Substitutions in a minibinder against a VOC family protein

The target is a VOC family protein from Actinomycetota: MAVRRIMPYHESLDFEATRTFYTRVLGLEEASFGGGYIGFGSGQAQVVFAPPGVEPVLPDMGVDVDSREAVDAAHSEAVRAGHEVIYGPVDEPWGVRRFFVRDPHGVVISVLAHD

The starting binder is a helical protein of 94 residues: GKKRLAAAILREAARKFRELAKEAETDEEKMAVAKEVAREYVELLKENGIDPSEKDDRNLAFDVAVEKVREELGGERREVRILLAALEKALEAQ

Predicted complex (target, then binder):
Amino acid sequence: MAVRRIMPYHESLDFEATRTFYTRVLGLEEASFGGGYIGFGSGQAQVVFAPPGVEPVLPDMGVDVDSREAVDAAHSEAVRAGHEVIYGPVDEPWGVRRFFVRDPHGVVISVLAHD
Amino acid sequence: GKKRLAAAILREAARKFRELAKEAETDEEKMAVAKEVAREYVELLKENGIDPSEKDDRNLAFDVAVEKVREELGGERREVRILLAALEKALEAQ
């Protein structure tokens, strides 16, 4: 399993303001994330913004892995070790397979792979 | 301006999707409806001078879509994600 990127997730009420800050102040490039989110990054470093109310629980971060099989392997290990699986695993109609899990610190992680 | 025009067009896209998606039973069927609505309304944006091949127009259209689709579809969070995904793809395909 290879992790392609780790992404903090945040909510944005104003995508234009978010684009302006992250491109002008931080010099990041706009990066496609999909599914109604916007992202900003440099290499593998990326931050992602969701509009309000589009997730059952907004994760604190995403861990983008290289295959749907890697998503399933991580899910199986989470279950085996007794971690709280909050959502999924599911194939979303917008082309990702994902599940949400709570880590030992209360951090909600989306583990996802794009098709 | 362009923002108000995009808002009117994309609000109608959301309303059209909501109407047609009533007949859809699965996420796959809803995605198919969303793709057709997205194609139709991205063409309408282009016919009205909002050109998604231009980065600024594409970003404007997408940001307006996020706002108006959420307004129209409200608590239907899966449908919001489905339609926005279809619109995003249609805008990027230009």

Binder helix 3 lies against target F15 and I38, beside the charged R19 and E30. Helix 4 crosses the target's glycine-rich loop, G34 to G36, and reaches V54, E55 and the stretch from E92 to W94, which helix 2 also touches. All structures and binding outcomes here come from computation, not from experiment. Each mutant is compared with its parent, the best design so far, and substitution positions always refer to the binder.

The first mutant changes R to Q at position 81 in helix 4, where arginine forms a salt bridge with target E55 but also lies near target R98. It is expected to be a much stronger binder and becomes the parent. Glutamine hydrogen bonds to target E55 and keeps the bond to the G35 backbone and the packing against V54 and W94. It probably preserves the useful polar contacts while removing repulsion from R98.

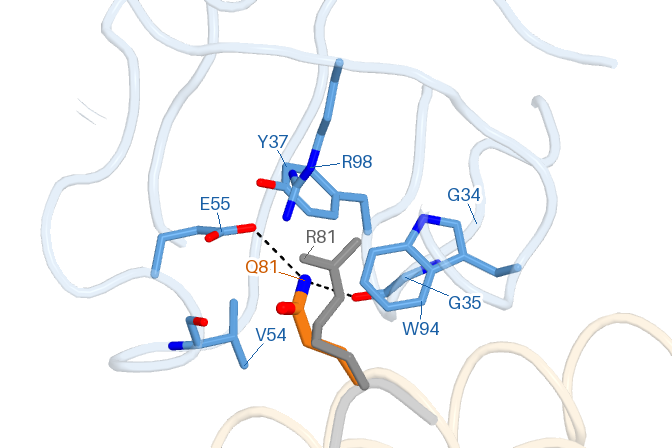
R to Q at position 81 near target G35, E55 and R98, with the old side chain gray, the new one orange and target residues blue. Dashes in these pictures mark polar contacts in a single prediction; the description keeps to bonds found in a majority of the models.

Next come R to Y at position 77, which rests on target V54 and P56, and E to Y at position 88, which hydrogen bonds to target S32 and G34. The pair is computed to be unfavorable. Binder Y77 covers more of its loop, while Y88 bonds to target E30, which loses binder K55 and N59 as partners. That exchange may be costly.

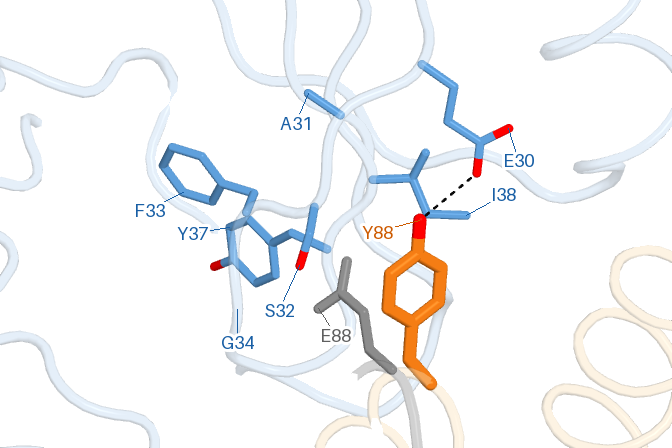
E to Y at position 88, with target E30, S32 and I38.

V to F at position 80 enlarges a residue that only grazes target V54. The mutant is expected to be a weaker binder. The ring reaches target P51, G53 and V54, but contacts elsewhere lapse, including binder R78 against target W94, suggesting that the bulk shifts the fit.

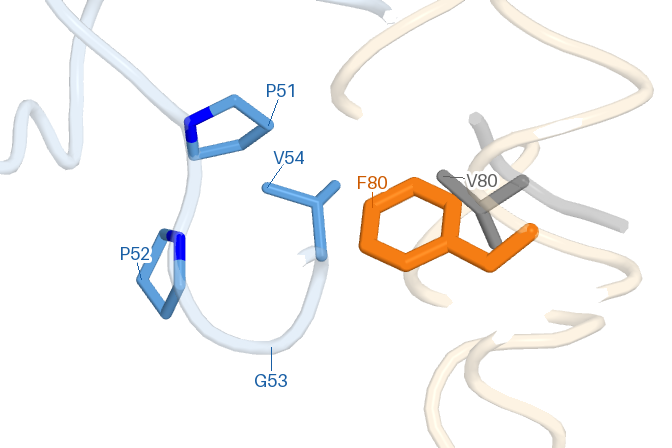
V to F at position 80, beside target P51 to V54.

Q to I at position 81 replaces the glutamine bonded to target G35 and E55. This is computed to be strongly unfavorable. Isoleucine still lies against target G35, V54 and W94 but makes neither hydrogen bond, so packing alone appears insufficient here.

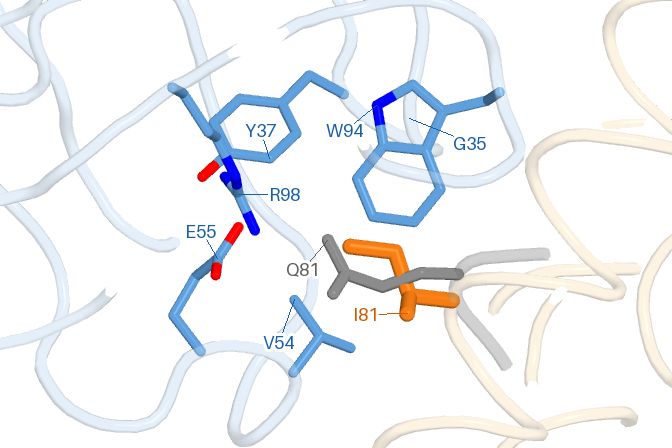
Q to I at position 81, among target G35, V54, E55 and W94.

D to A at position 27, against target P93, is paired with E to T at position 88, the partner of target S32 and G34. A much weaker binder is expected. Alanine retains the P93 contact, whereas threonine hardly reaches S32. The lost hydrogen bonds are a plausible cause, though neither substitution is tested alone.

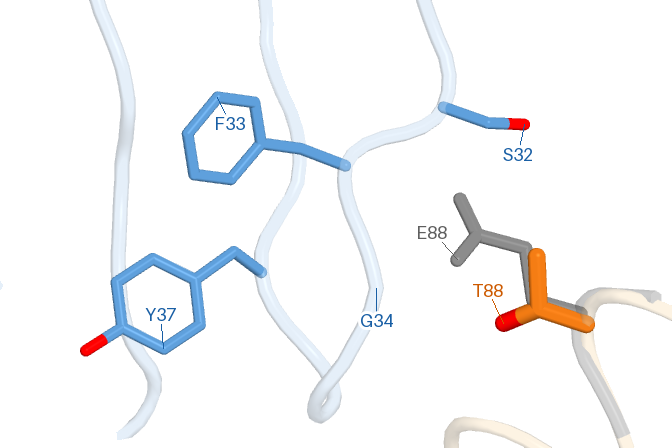
E to T at position 88, with target S32 and G34.

Another mutant combines K to P at position 3, R to K at position 78 and E to A at position 88. The old residues pair with target E16, E92 and S32, respectively. The combination is computed to be highly unfavorable, and no reliable bound arrangement emerges. Proline may disturb helix 1, but there are no contacts to interpret.

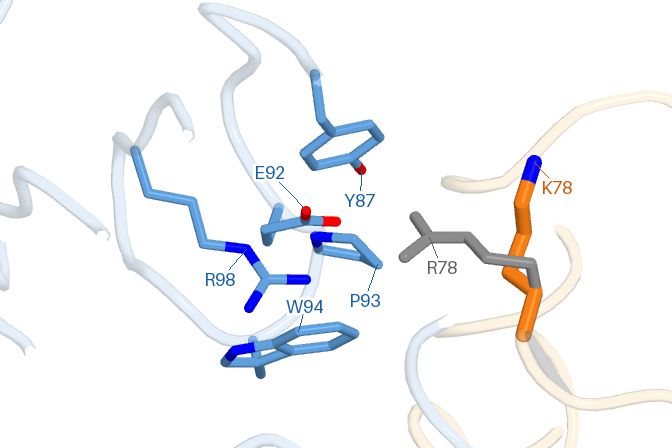
R to K at position 78, overlaid on the parent's pose near target E92, W94 and R98.

N to S at position 59, which hydrogen bonds to target R19 and E30, accompanies R to Y at position 77, on target V54 and P56. This mutant is expected to be a weaker binder. Serine touches R19 but loses both bonds, probably because it is too short, and tyrosine's broader contact apparently does not compensate.

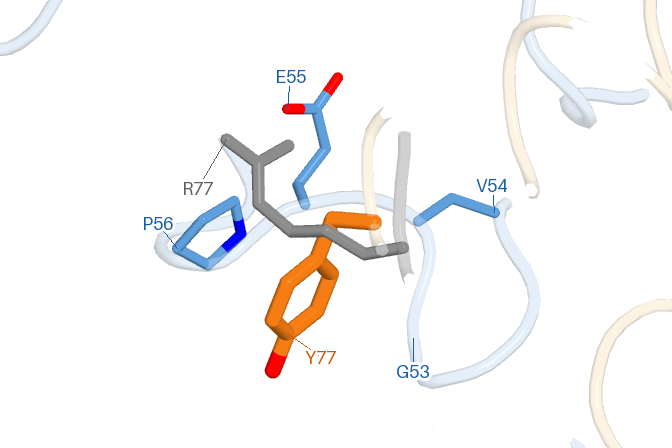
R to Y at position 77, along target G53 to P56.

The next substitutions are F to Y at position 62, R to T at position 77 and E to D at position 92. In the parent, these positions meet target F15 and G36, V54 and P56, and S32, respectively. The set is computed to be unfavorable. Tyrosine gains a bond to the target Y37 backbone, but the G36 and P56 contacts and the S32 bond disappear, perhaps outweighing it.

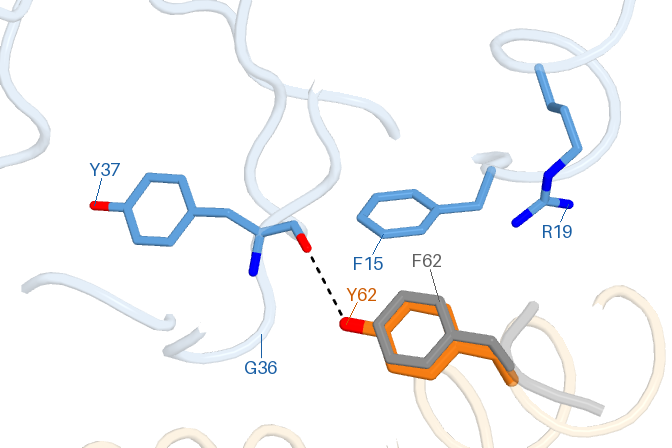
F to Y at position 62, with target F15, G36 and Y37.

V to T at position 66, against target F15 and P51, comes with R to E at position 78, which forms a salt bridge with target E92 and leans on W94. The result is expected to be a far weaker binder. Threonine keeps only F15, and glutamate merely brushes target Y87. Reversing the charge beside target E92 is the likeliest problem.

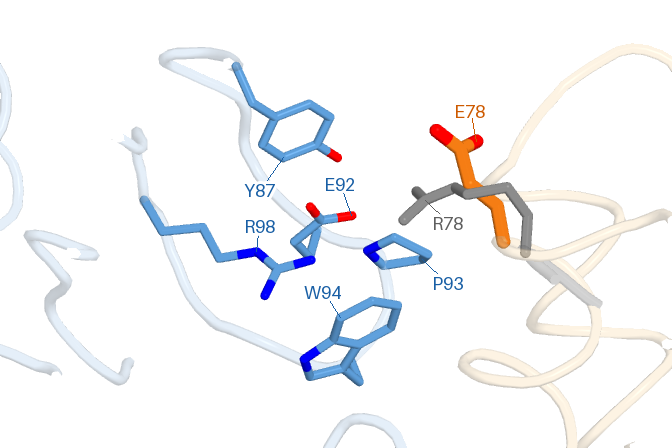
R to E at position 78, near target Y87, E92 and W94.

D to E at position 57, which has no stable target contact, is combined with V to A at position 66, on target F15 and P51. The pair is computed to be favorable, and both substitutions enter the parent. Position 57 stays out of contact, alanine retains F15, and binder F62 and V80 settle onto target I38 and V54. A smaller side chain may let the helices seat better, though its effect is not isolated.

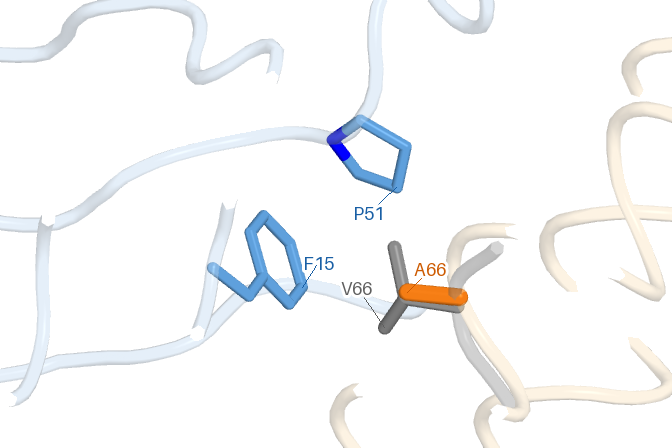
V to A at position 66, with target F15 and P51.

K to R at position 3 alters the salt-bridge partner of target E16. Predicted binding is essentially unchanged, so the parent keeps lysine. Arginine makes the same bridge, suggesting that either positive residue serves.

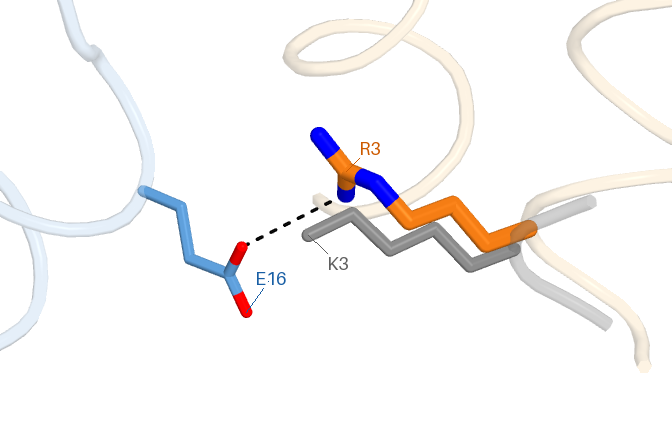
K to R at position 3, beside target E16.

L to V at position 5, R to G at position 77 and E to R at position 92 arrive together. The leucine has no lasting target contact, the arginine lies on target V54 and P56, and the glutamate now only skims target S32. This mutant is expected to be a stronger binder and becomes the parent. Valine remains off the interface, while the other two touch it only lightly. The contacts do not explain the gain.

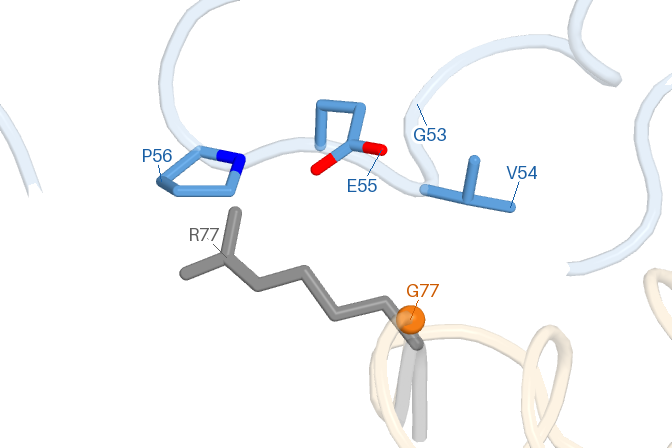
R to G at position 77, next to target G53 to P56.

F to Y at position 62, on target F15, G36 and I38, is now joined by Q to E at position 81, bonded to target G35 and E55. The pair is computed to be strongly unfavorable, and the binder cannot be placed with confidence. Glutamate lacks glutamine's hydrogen-bond donor and may repel E55, although tyrosine could also contribute.

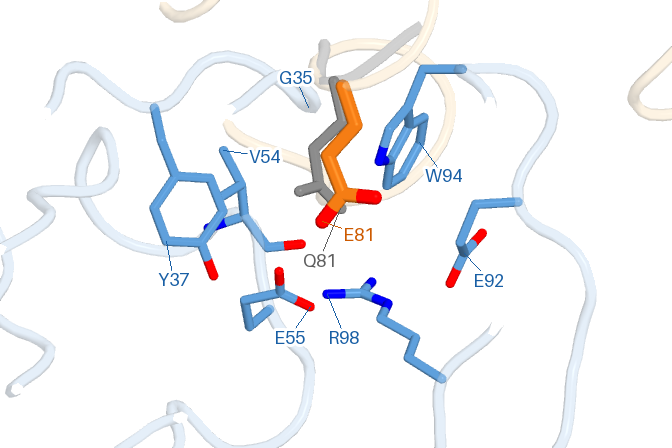
Q to E at position 81, overlaid on the parent's pose near target G35, E55 and R98.

The following mutant carries D to N at position 27, D to F at position 63 and R to D at position 92. Binder D27 touches target P93, D63 forms a salt bridge with target R19, and R92 grazes target S32. It is expected to be a much weaker binder. Asparagine keeps P93 and aspartate bonds to S32, while phenylalanine lies across target R19, E30, I38 and F40. The salt bridge and binder N59's hydrogen bonds vanish, suggesting that the ring disrupts a valuable polar network.

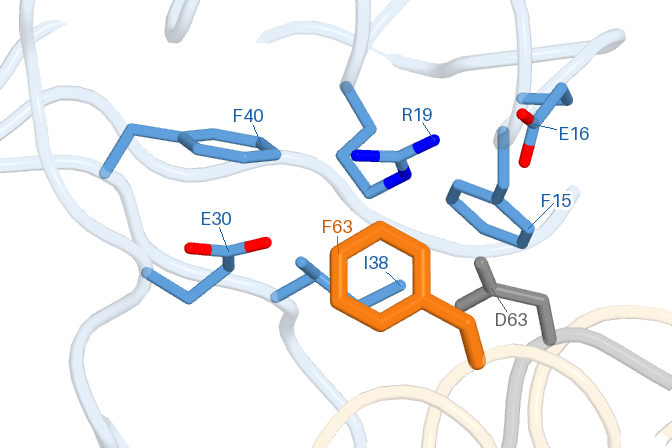
D to F at position 63, among target R19, E30, I38 and F40.

K to E at position 16 reverses a charge in helix 1 that has no persistent target partner. The substitution is computed to be neutral and is not kept. Glutamate also stays clear of the target, which probably explains the indifference.

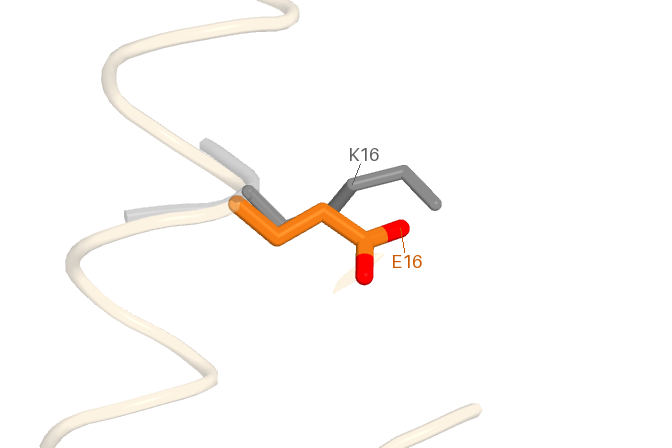
K to E at position 16, with no target residue close enough to draw.

A to S at position 85 adds a hydroxyl to a residue resting on target W94. Binding is expected to be about the same, and alanine stays. Serine keeps W94 and bonds to the target G35 backbone, perhaps only repaying the cost of taking its hydroxyl out of water.

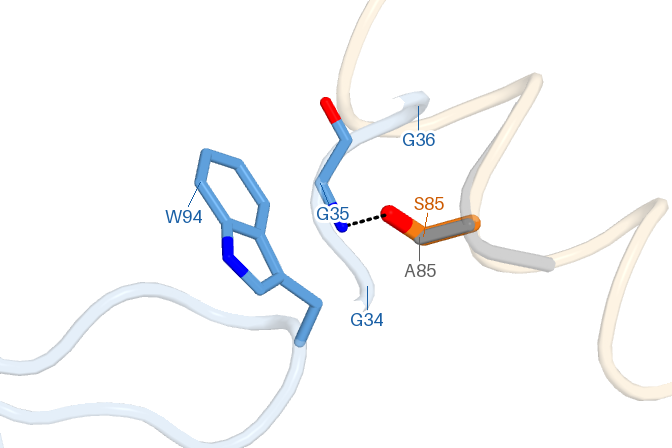
A to S at position 85, with target G35 and W94.

A to S at position 85, on target W94, is then paired with G to R at position 77, where glycine skims target G53 and V54. This too is computed to be neutral, leaving the parent unchanged. Serine repeats its bond and arginine regains target V54 and P56, so glycine alone seems unlikely to explain the earlier gain.

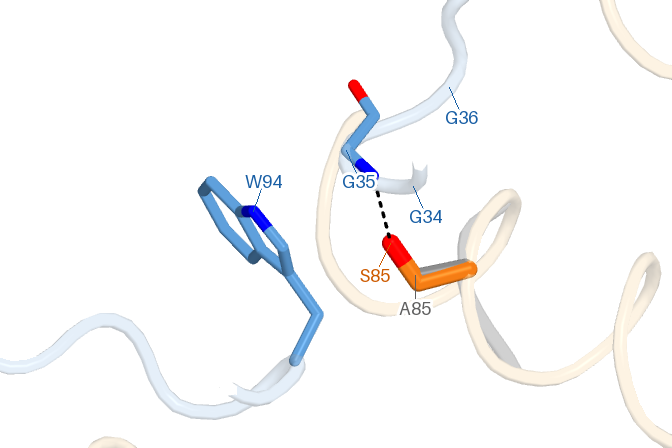
A to S at position 85 in the double mutant, near target G34 to G36 and W94.

K to M at position 3, D to N at position 27 and L to R at position 84 replace residues that meet target E16, P93 and G36, respectively. A far weaker binder is expected, with no dependable model of the complex. Losing the E16 salt bridge or crowding the glycine loop with arginine could be responsible.

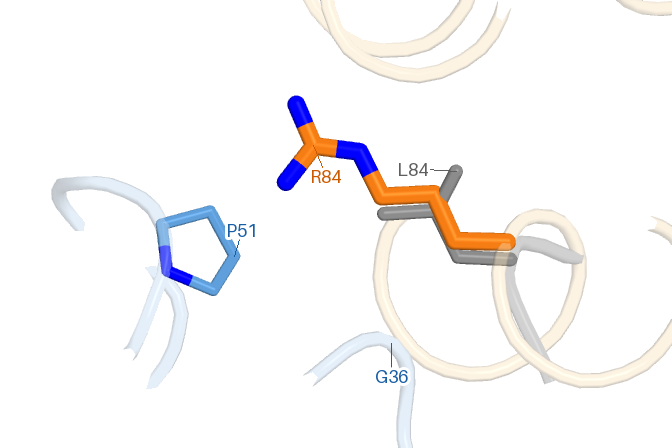
L to R at position 84, overlaid on the parent's pose near target G36 and P51.

The best design carries V5, E57, A66, G77, Q81 and R92, and is expected to be a much stronger binder than the start, with a confidently predicted interface: GKKRVAAAILREAARKFRELAKEAETDEEKMAVAKEVAREYVELLKENGIDPSEKDERNLAFDVAAEKVREELGGEGREVQILLAALEKALRAQ

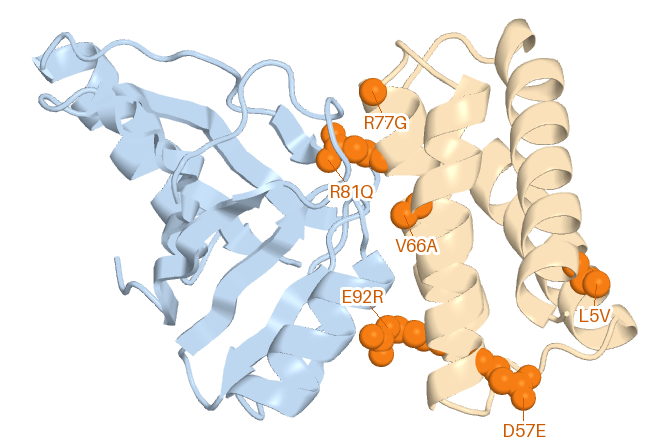
The final complex, with the target pale blue, the binder pale orange and side chains that differ from the start as orange spheres.

The predictions most clearly favor glutamine at binder position 81, a neutral hydrogen-bond donor for target G35 and E55 that avoids a like charge beside R98. With less certainty, since these positions change only in combinations, they favor binder N59 and D63 at target R19 and E30, R78 opposite target E92, and E88 reaching target S32. Nonpolar packing comes from binder F62 and a small A66 on target F15, L84 on target G36, and M31, I82 and A85 around target P93 and W94, although M31 and I82 are never varied.

The predictions disfavor a charged or purely hydrophobic residue at position 81 and a bulky ring at 80, and probably also aromatics in the polar patch at target R19 and E30 or a negative charge at position 78. Against this target, they favor preserving well-matched polar partners over simply adding contacts.